Mutating a computed minibinder against a bacterial fimbrial protein

The target is a fimbrial protein from bacteria.

Target sequence: MKKYIIPFVATTLIFSVTTFAKDVDQGTLTVGGEVVDTTCYFVNGDSTTDIVVEDVVTSAMNQLINNESYTLKTGSTAHDLEIQCDGNTAPNIEVLASEFDANNFTLNKGTAENVGFAFFLGDGNMKRILPGVKTPLKDNGSGQYFLNINAQYERTSTDPVTKGSVESTVTIKISAD

Starting binder sequence: SDDDDVEITIGDPDELKDRNGKAYIDYYVEKKIGDEVEPRSRLIPKDQATEENVKAWYERLAQ

This is the structural model for those sequences.
Amino acid sequence: MKKYIIPFVATTLIFSVTTFAKDVDQGTLTVGGEVVDTTCYFVNGDSTTDIVVEDVVTSAMNQLINNESYTLKTGSTAHDLEIQCDGNTAPNIEVLASEFDANNFTLNKGTAENVGFAFFLGDGNMKRILPGVKTPLKDNGSGQYFLNINAQYERTSTDPVTKGSVESTVTIKISAD
Amino acid sequence: SDDDDVEITIGDPDELKDRNGKAYIDYYVEKKIGDEVEPRSRLIPKDQATEENVKAWYERLAQ
């Protein structure tokens, strides 16, 4: 990763947000793994996990522009799912596109509008996962492979994010290649 | 402290293709205000990822 520092300071007029959290989004994401290649399996039999993303006030979400994620409220899988494929080959994951709209935003089954989830591999590299795209997992340095997903709120429209819940279900296809 | 110092660390952007073959650039920034670090990311269609548009986003974050 290349990093450099932008050397300018910008001044902005910002109204302080009232600290009463009456307009709070609640994020809940269910992750289901589906093995579609008979050469792979979940080691412990666990094929589902959850991500819970802490509530955020809508005024904070509305400071974002569309397609910008809000990383102060993030979540990781409640437990990692261990996957083994024949020959100890790296599994591939693919988030199934049926839970996403045409712009690659999650479909929200909750009551909040103009908000969804962005997904990243939980290996610390912040590598975004797009639906319908195969991504190989990296081992943990000891030949074990774990599914770990980070989720963040993402503003999905120039229209305002509204109060309510954010709920999604995603299915992750597991295959060997 | 919150002394209005904002430090932006720009991560290496990733080029991605979606399921339809459409190309995007995923930009990543760490915004530091005092001791707080706020990662931000933004997924932009590649044909809209002009130098002007990306610089405007970075400048907005540096506020």
């Amino acid at each position: 990763m290349k990093k450099y520092i932008i050397p300018f300071v910008a001044t902005t007029l910002i109204f302080s947000v009232t600290t009463f959290a009456k307009d709070v989004d609640q994020g809940t994401l269910t992750v289901g793994g589906e093995v579609v290649d008979t050469t792979c399996y979940f080691v412990n039999g666990d094929s589902t996990t959850d991500i819970v993303v802490e509530d955020v006030v809508t005024s904070a979400m509305n400071q974002l522009i569309n397609n910008e994620s809000y990383t102060l409220k993030t979540g990781s899988t409640a437990h990692d799912l261990e996957i083994q494929c024949d020959g100890n080959t790296a599994p591939n994951i693919e988030v199934l596109a049926s839970e996403f709209d045409a712009n690659n935003f999650t479909l929200n089954k909750g009551t909040a509008e103009n908000v969804g989830f962005a997904f990243f591999l939980g290996d610390g590299n912040m590598k975004r996962i797009l639906p319908g795209v195969k991504t190989p997992l990296k081992d943990n340095g000891s030949g074990q492979y774990f599914l770990n997903i980070n989720a963040q709120y993402e503003r999905t429209s120039t229209d305002p994010v509204t109060k309510g819940s954010v709920e999604s279900t995603v299915t992750i296809k597991i295959s060997a290649d | 402290s919150d002394d209005d110092d904002v430090e932006i660390t720009i991560g290496d952007p990733d080029e991605l293709k979606d399921r339809n073959g459409k190309a995007y650039i995923d930009y990543y920034v760490e915004k530091k205000i005092g001791d707080e670090v706020e990662p931000r990311s933004r997924l932009i269609p590649k044909d809209q990822a002009t130098e002007e548009n990306v610089k405007a986003w970075y400048e907005r974050l540096a506020q």

Every structure and outcome here is a structure-prediction model's output, and none has been checked by experiment.

Q: The starting binder is the first reference. In the first mutant, binder Lys17 to Glu, in strand 2, is combined with Arg19 to Lys, in the loop that follows. How does the pair compare?

A: It is expected to leave affinity about where it was, so the reference stays. Residue 17 only grazes target Leu130 and Val133, before and after. Arg19 rests on target Ala97 and Gly132 and hydrogen-bonds to target Asn104; Lys19 keeps the packing but loses the hydrogen bond. Elsewhere, binder Glu36 gains a salt bridge with target Lys73, while binder Glu38 loses its packing on target Leu72. Lys keeps Arg's positive charge, which may be why so little changes.

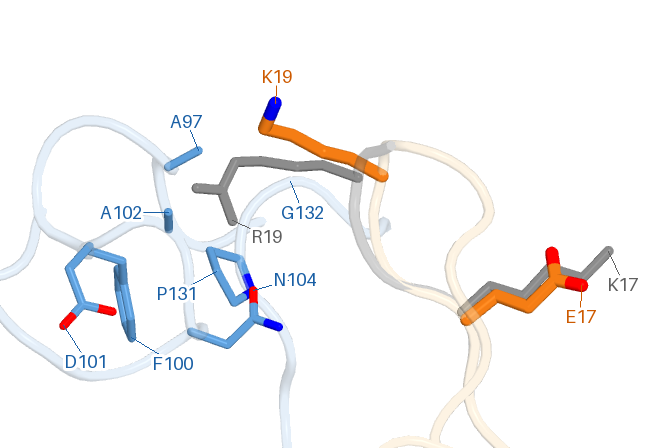
Binder mutations Arg19 to Lys and Lys17 to Glu, old side chains gray and new ones orange, with target Ala97, Phe100, Asp101, Ala102, Asn104, Pro131 and Gly132 in blue. Throughout, dashed lines are the polar contacts of just the one model drawn; the discussion ignores those that don't recur across predictions.

Q: Binder Leu16, also in strand 2, is changed next: Leu16 to Ile. What does the model expect?

A: The mutant is about as likely to bind as the reference, which is kept. Leu16 packs against target Arg128 and Leu130, and Ile16 does the same. The two side chains are alike in size and both nonpolar, a likely reason for the tie.

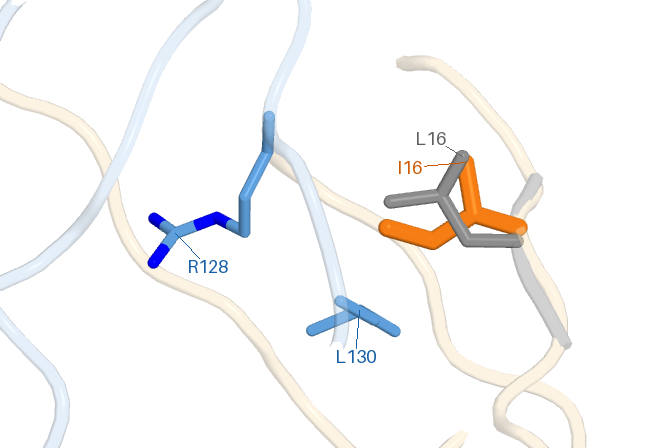
Binder mutation Leu16 to Ile beside target Arg128 and Leu130.

Q: In strand 4 of the binder, Pro39 to Phe is tried alone. Does it change the prediction?

A: It is expected to enhance affinity, and this mutant becomes the new reference. Pro39 packs on target Thr71 and makes a backbone hydrogen bond to it; Phe39 pairs backbone to backbone with Thr71 instead. Around it, binder Tyr28 now packs on target Phe120, Asp14 on target Lys127, and Val37 pairs with the backbone of target Lys73. Two contacts go: Tyr24's hydrogen bond to target Asn104 and Arg42's packing on target Asn67. Position 39 may simply favor a bulkier nonpolar side chain than Pro.

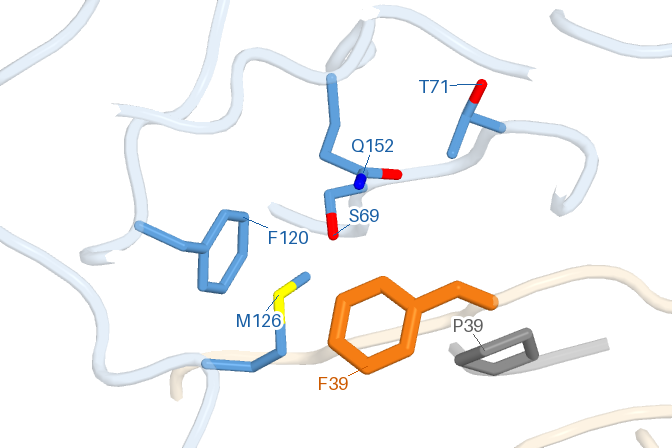
Binder mutation Pro39 to Phe with target Ser69, Thr71, Phe120, Met126 and Gln152.

Q: The same position is revisited with Phe39 to Ile. Is an aromatic ring needed there?

A: Apparently not: the mutant scores level with the reference, which stays. Ile39 keeps the backbone pairing with target Thr71 and packs on target Thr71 and Lys73. Binder Arg19 also reaches target Pro131, but Tyr28 loses target Phe120, and Ser41 loses hydrogen bonds to target Ser69 and Arg128. Ile is also bulky and nonpolar, which may be enough at this position.

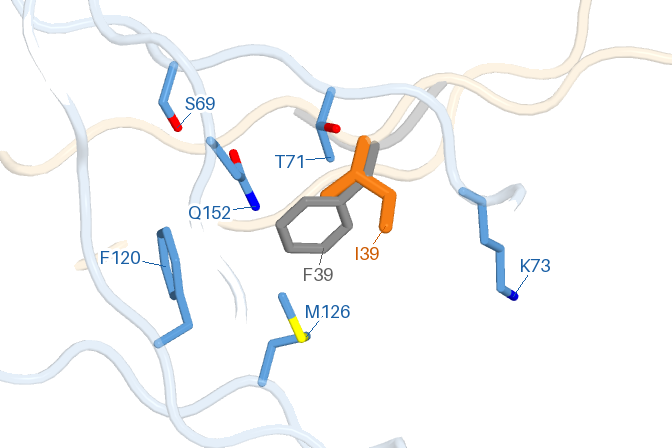
Binder mutation Phe39 to Ile with target Ser69, Thr71, Lys73, Phe120, Met126 and Gln152.

Q: Now Phe39 to Tyr is paired with Asp18 to Ile in strand 2. Where does this mutant land?

A: It is inferior by the score, and the reference is unchanged. Tyr39 keeps the backbone pairing with target Thr71 and packs on target Thr71, Lys73 and Thr74. Asp18 had only light contact with target Asn104, Leu130 and Val133; Ile18 makes a backbone hydrogen bond to Asn104. The whole binder shifts, however, and Leu16 loses its packing on target Arg128 and Leu130. Losing that nonpolar packing may be part of the cost, but the two mutations cannot be told apart.

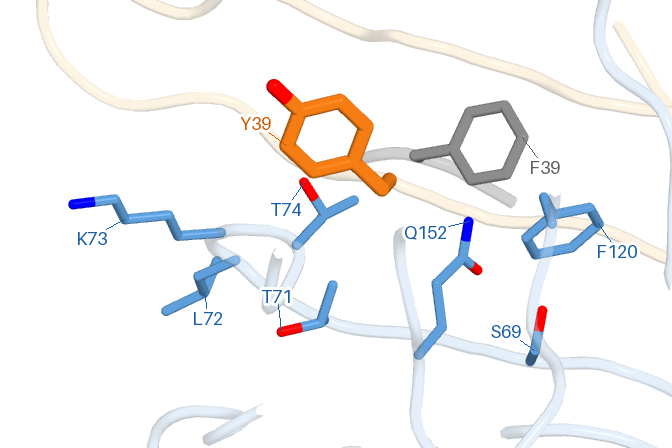
Binder mutation Phe39 to Tyr with target Ser69, Thr71, Leu72, Lys73, Thr74, Phe120 and Gln152.

Q: Binder Glu38, next door in strand 4, is replaced on its own: Glu38 to Val. What follows?

A: Predicted affinity holds steady, and the reference remains. Glu38 packs on target Tyr70 and hydrogen-bonds to it. Val38 gives up the hydrogen bond but packs on both Tyr70 and target Leu72, while binder Ser41 loses its hydrogen bond to target Ser69. Nonpolar contact may be making up for the lost polar one.

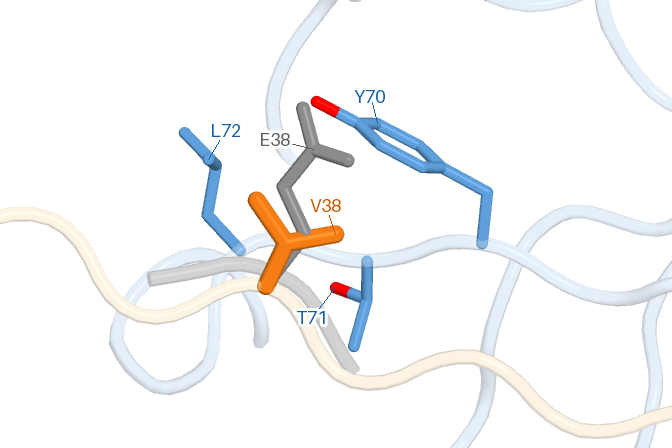
Binder mutation Glu38 to Val with target Tyr70, Thr71 and Leu72.

Q: Glu38 to Ile is combined with Leu43 to Lys, both in strand 4. How does this double mutant fare?

A: It is much less likely to bind, by the model, so the reference stands. Ile38 has no lasting contact with the target, unlike Glu38. Leu43 packs on target Arg128 and makes a backbone hydrogen bond to target Asn67. Lys43 loses that bond; it packs on Arg128, whose charge matches its own, and on target Leu130, and it forms a salt bridge with target Glu154. These contacts do not settle which mutation does the damage.

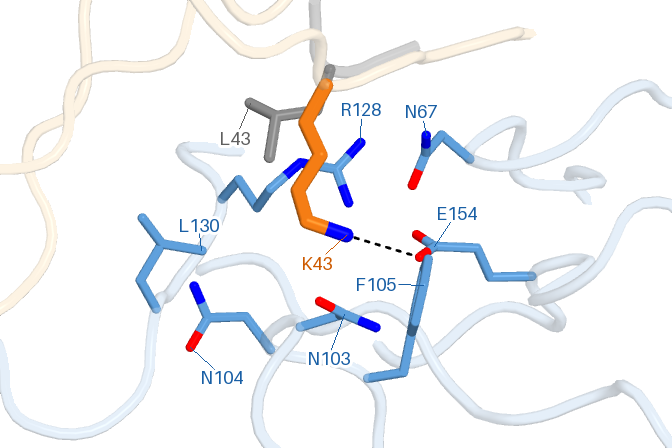
Binder mutation Leu43 to Lys with target Asn67, Asn103, Asn104, Phe105, Arg128, Leu130 and Glu154.

Q: Next come Gly11 to Gln, in a binder loop, and Arg40 to Phe, in strand 4. What is the verdict on the pair?

A: The mutant is superior by the score and becomes the new reference. Gly11 has no steady contact, whereas Gln11 packs on target Asn125 and Met126 and its side chain hydrogen-bonds to the backbone of Met126. Arg40 packs on target Leu64 and Tyr70 and holds a salt bridge with target Glu68; Phe40 keeps the packing without the salt bridge. Binder Tyr28 and Ser41 both gain hydrogen bonds to target Gln152. An aromatic, nonpolar side chain plausibly suits Leu64 and Tyr70, but Gln11 may share the credit.

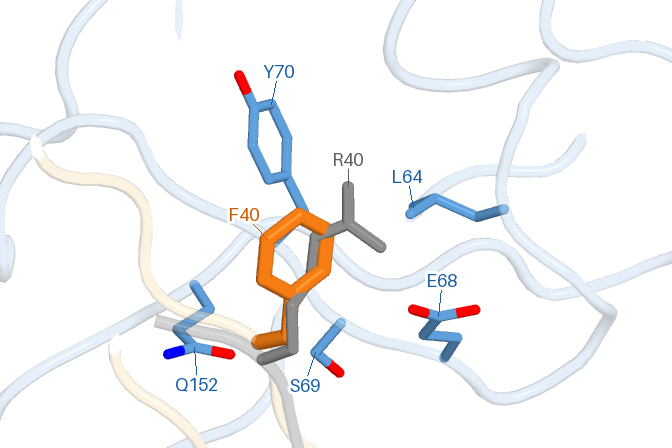
Binder mutation Arg40 to Phe with target Leu64, Glu68, Ser69, Tyr70 and Gln152.

Q: Asp26 to Asn, in strand 3, is joined by Phe39 to Leu. Does the model separate this mutant from the reference?

A: Not meaningfully; predicted affinity is about equal, and the reference is kept. Asp26 packs on target Arg128 and forms a salt bridge with it, while Asn26 keeps the packing and has a hydrogen bond instead. Leu39 retains the backbone pairing with target Thr71 and packs on target Thr71, Lys73 and Thr74. Ser41 loses hydrogen bonds to target Arg128 and Gln152. Leu, like Phe and Ile, is bulky and nonpolar, which may explain the tolerance at 39.

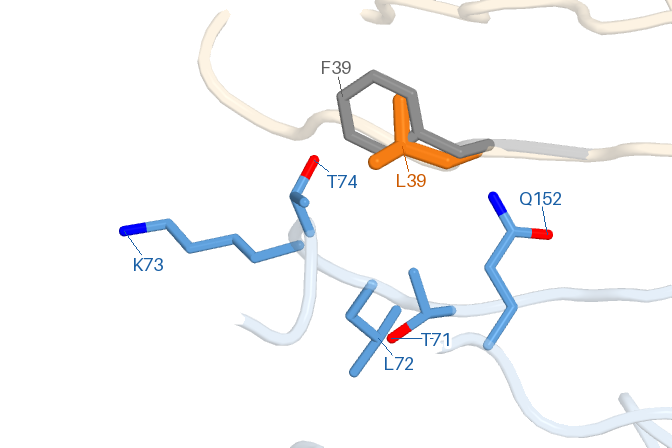
Binder mutation Phe39 to Leu with target Thr71, Leu72, Lys73, Thr74 and Gln152.

Q: Asp18 to Glu and Phe40 to Lys are made together. What happens?

A: The pair is expected to reduce affinity severely, and the reference stays. The model no longer places the binder with any confidence, so there are no new contacts to interpret. In the reference, Phe40 packs on target Leu64 and Tyr70, while Asp18 touches the target only lightly. Replacing a nonpolar ring with a charged chain is a likely cost, though Glu18 cannot be cleared.

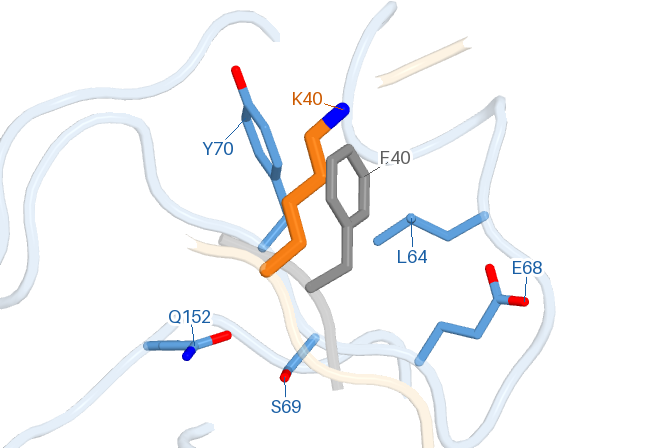
Binder mutation Phe40 to Lys with target Leu64, Glu68, Ser69, Tyr70 and Gln152.

Q: Asp26 to Asn is now tested alone. Does the charge at 26 matter?

A: Little, it seems: the mutant is as likely to bind as the reference, which is retained. Asn26 again exchanges the salt bridge with target Arg128 for a hydrogen bond and keeps the packing. Binder Leu43 regains backbone pairing with target Asn67, while Ser41 loses its hydrogen bond to Arg128. Asn is close to Asp in size and still polar, which may be sufficient here.

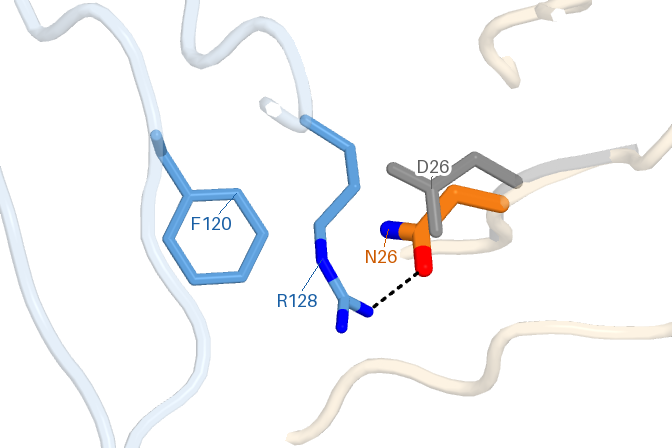
Binder mutation Asp26 to Asn with target Phe120 and Arg128.

Q: Leu16 to Trp and Phe40 to Leu form the next mutant. How do they do together?

A: Far worse than the reference, by the score, so nothing is carried forward. Trp16 leaves target Arg128, packs on target Asn104, Leu130 and Pro131, and hydrogen-bonds through its side chain to the backbone of Pro131. Leu40 gives up target Leu64 and Tyr70 for Thr71. The pose shifts, and Gln11 loses its contacts with target Asn125 and Met126. Trp's much greater size may force the shift, but the loss of the ring at 40 could contribute too.

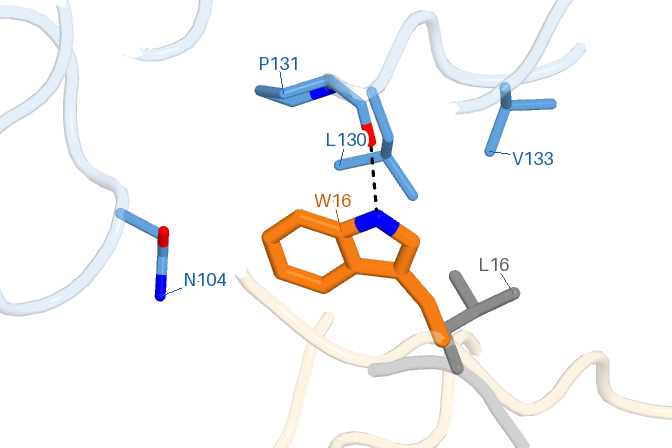
Binder mutation Leu16 to Trp, with the old binder laid onto the new pose, and target Asn104, Leu130, Pro131 and Val133.

Q: Asp26 to Ser is combined with Leu43 to Arg. Is this mutant any different?

A: The model rates it about even, and the reference does not change. Ser26 hardly meets target Arg128. Arg43 sits near Arg128 despite their like charges, but it packs on target Leu130, forms a salt bridge with target Glu154, and hydrogen-bonds through its side chain to the backbone of target Asn103. The pose shifts as well. The opposite charge of Glu154 may offset what is lost around Arg128.

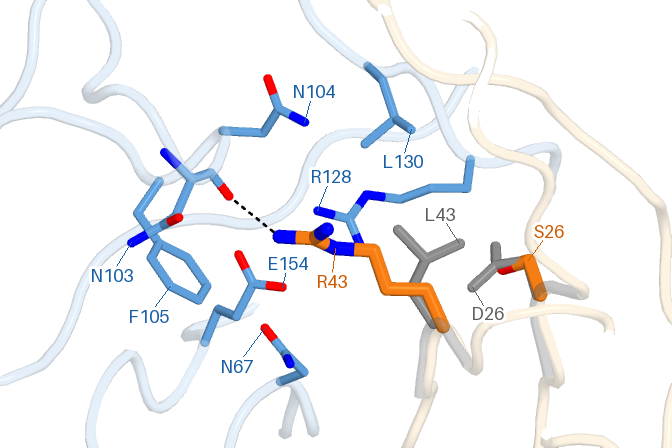
Binder mutations Leu43 to Arg and Asp26 to Ser, with the old binder laid onto the new pose, and target Asn67, Asn103, Asn104, Phe105, Arg128, Leu130 and Glu154.

Q: Arg19 to Asn and Phe40 to Ser are introduced together. What does the model say?

A: Binding becomes far less likely, and the reference stays. Asn19 keeps target Gly132 but loses Ala97. Ser40 barely meets target Ser69 and Thr71, where Phe40 had covered Leu64 and Tyr70. Gln11 also loses target Asn125 and Met126. Ser is small and polar, a poor substitute for an aromatic ring, though Asn19 may add to the fall.

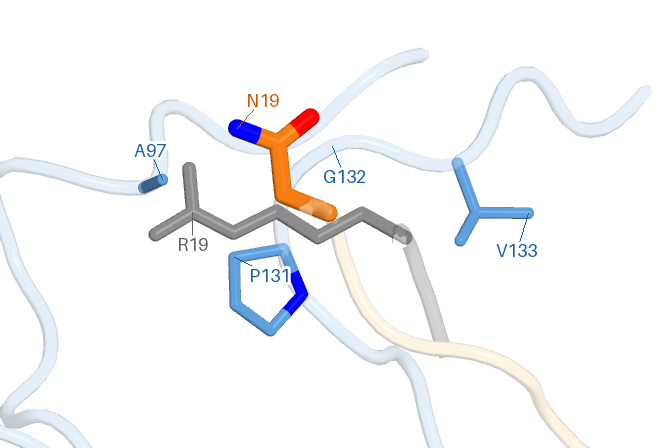
Binder mutation Arg19 to Asn with target Ala97, Pro131, Gly132 and Val133.

Q: Binder Arg42, in strand 4, is changed alone: Arg42 to Leu. What is the result?

A: It is expected to enhance affinity, and the mutant becomes the new reference. Both side chains pack on target Ile65 and Glu68. With Leu42 in place, binder Asp18 hydrogen-bonds to target Asn104, and the side chain of Arg19 to the backbone of target Asp101; Ser41 loses its hydrogen bond to target Arg128. A nonpolar side chain plausibly suits Ile65 better than a charged one.

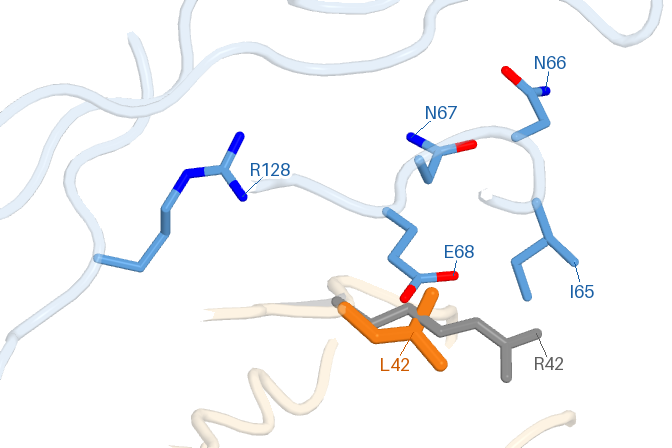
Binder mutation Arg42 to Leu with target Ile65, Asn66, Asn67, Glu68 and Arg128.

Q: Lys31 to Glu, in strand 3, changes a binder residue with no steady target contact. Does it matter?

A: Very much, by the model: the mutant is far less likely to bind, and the reference stays. The binder is no longer placed with confidence. The mutation reverses a charge, but the contacts do not explain so large a drop.

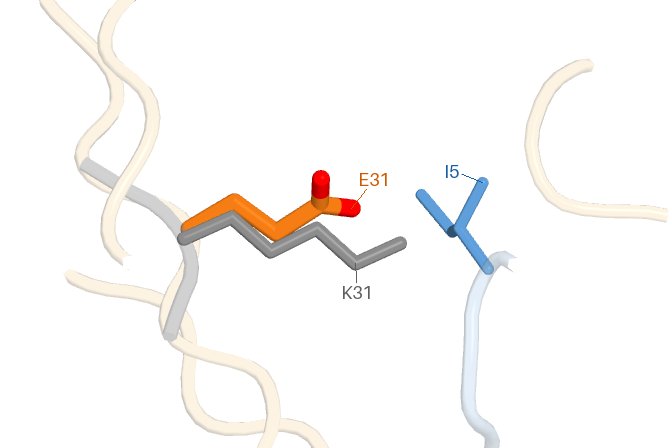
Binder mutation Lys31 to Glu, laid onto the earlier design's pose, with target Ile5.

The best design is therefore the Arg42 to Leu mutant, which also carries Gln11, Phe39 and Phe40. It is predicted to be far better than the starting binder.

Final binder sequence: SDDDDVEITIQDPDELKDRNGKAYIDYYVEKKIGDEVEFFSLLIPKDQATEENVKAWYERLAQ

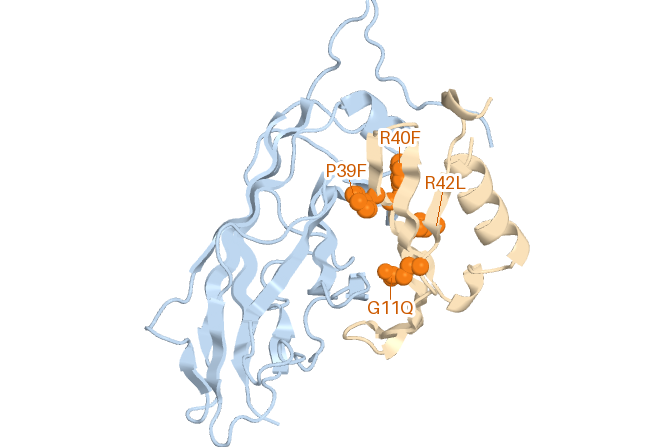
The whole final complex, target pale blue and binder pale orange, with the side chains that differ from the start as orange spheres.

What does this target want from a binder? The predictions favor a strand, residues 38 to 43, laid along target residues 65 to 74, with backbone pairing at 39, 41 and 43. Position 39 favors a bulky nonpolar side chain: Phe and Ile tie, and Leu holds level beside Asn26. Position 40 favors Phe against target Leu64 and Tyr70; Lys, Leu and Ser all coincide with large drops, though always with a second mutation. Position 42 favors Leu over Arg. At 38, Glu and Val serve equally.

Around that strand, position 16 favors Leu or Ile, while Trp appears only in a failing pair. Position 26 needs no negative charge, since Asn does as well as Asp beside target Arg128. Gln11 is promising but never isolated from Phe40. Leu43 is the safe choice, as Arg is tolerated in one pair and Lys appears in a failing one. Trp57 and Arg60, which both contact target Glu68, are untested. The predictions also warn against reversing the charge at Lys31, even though it lies outside the contacts.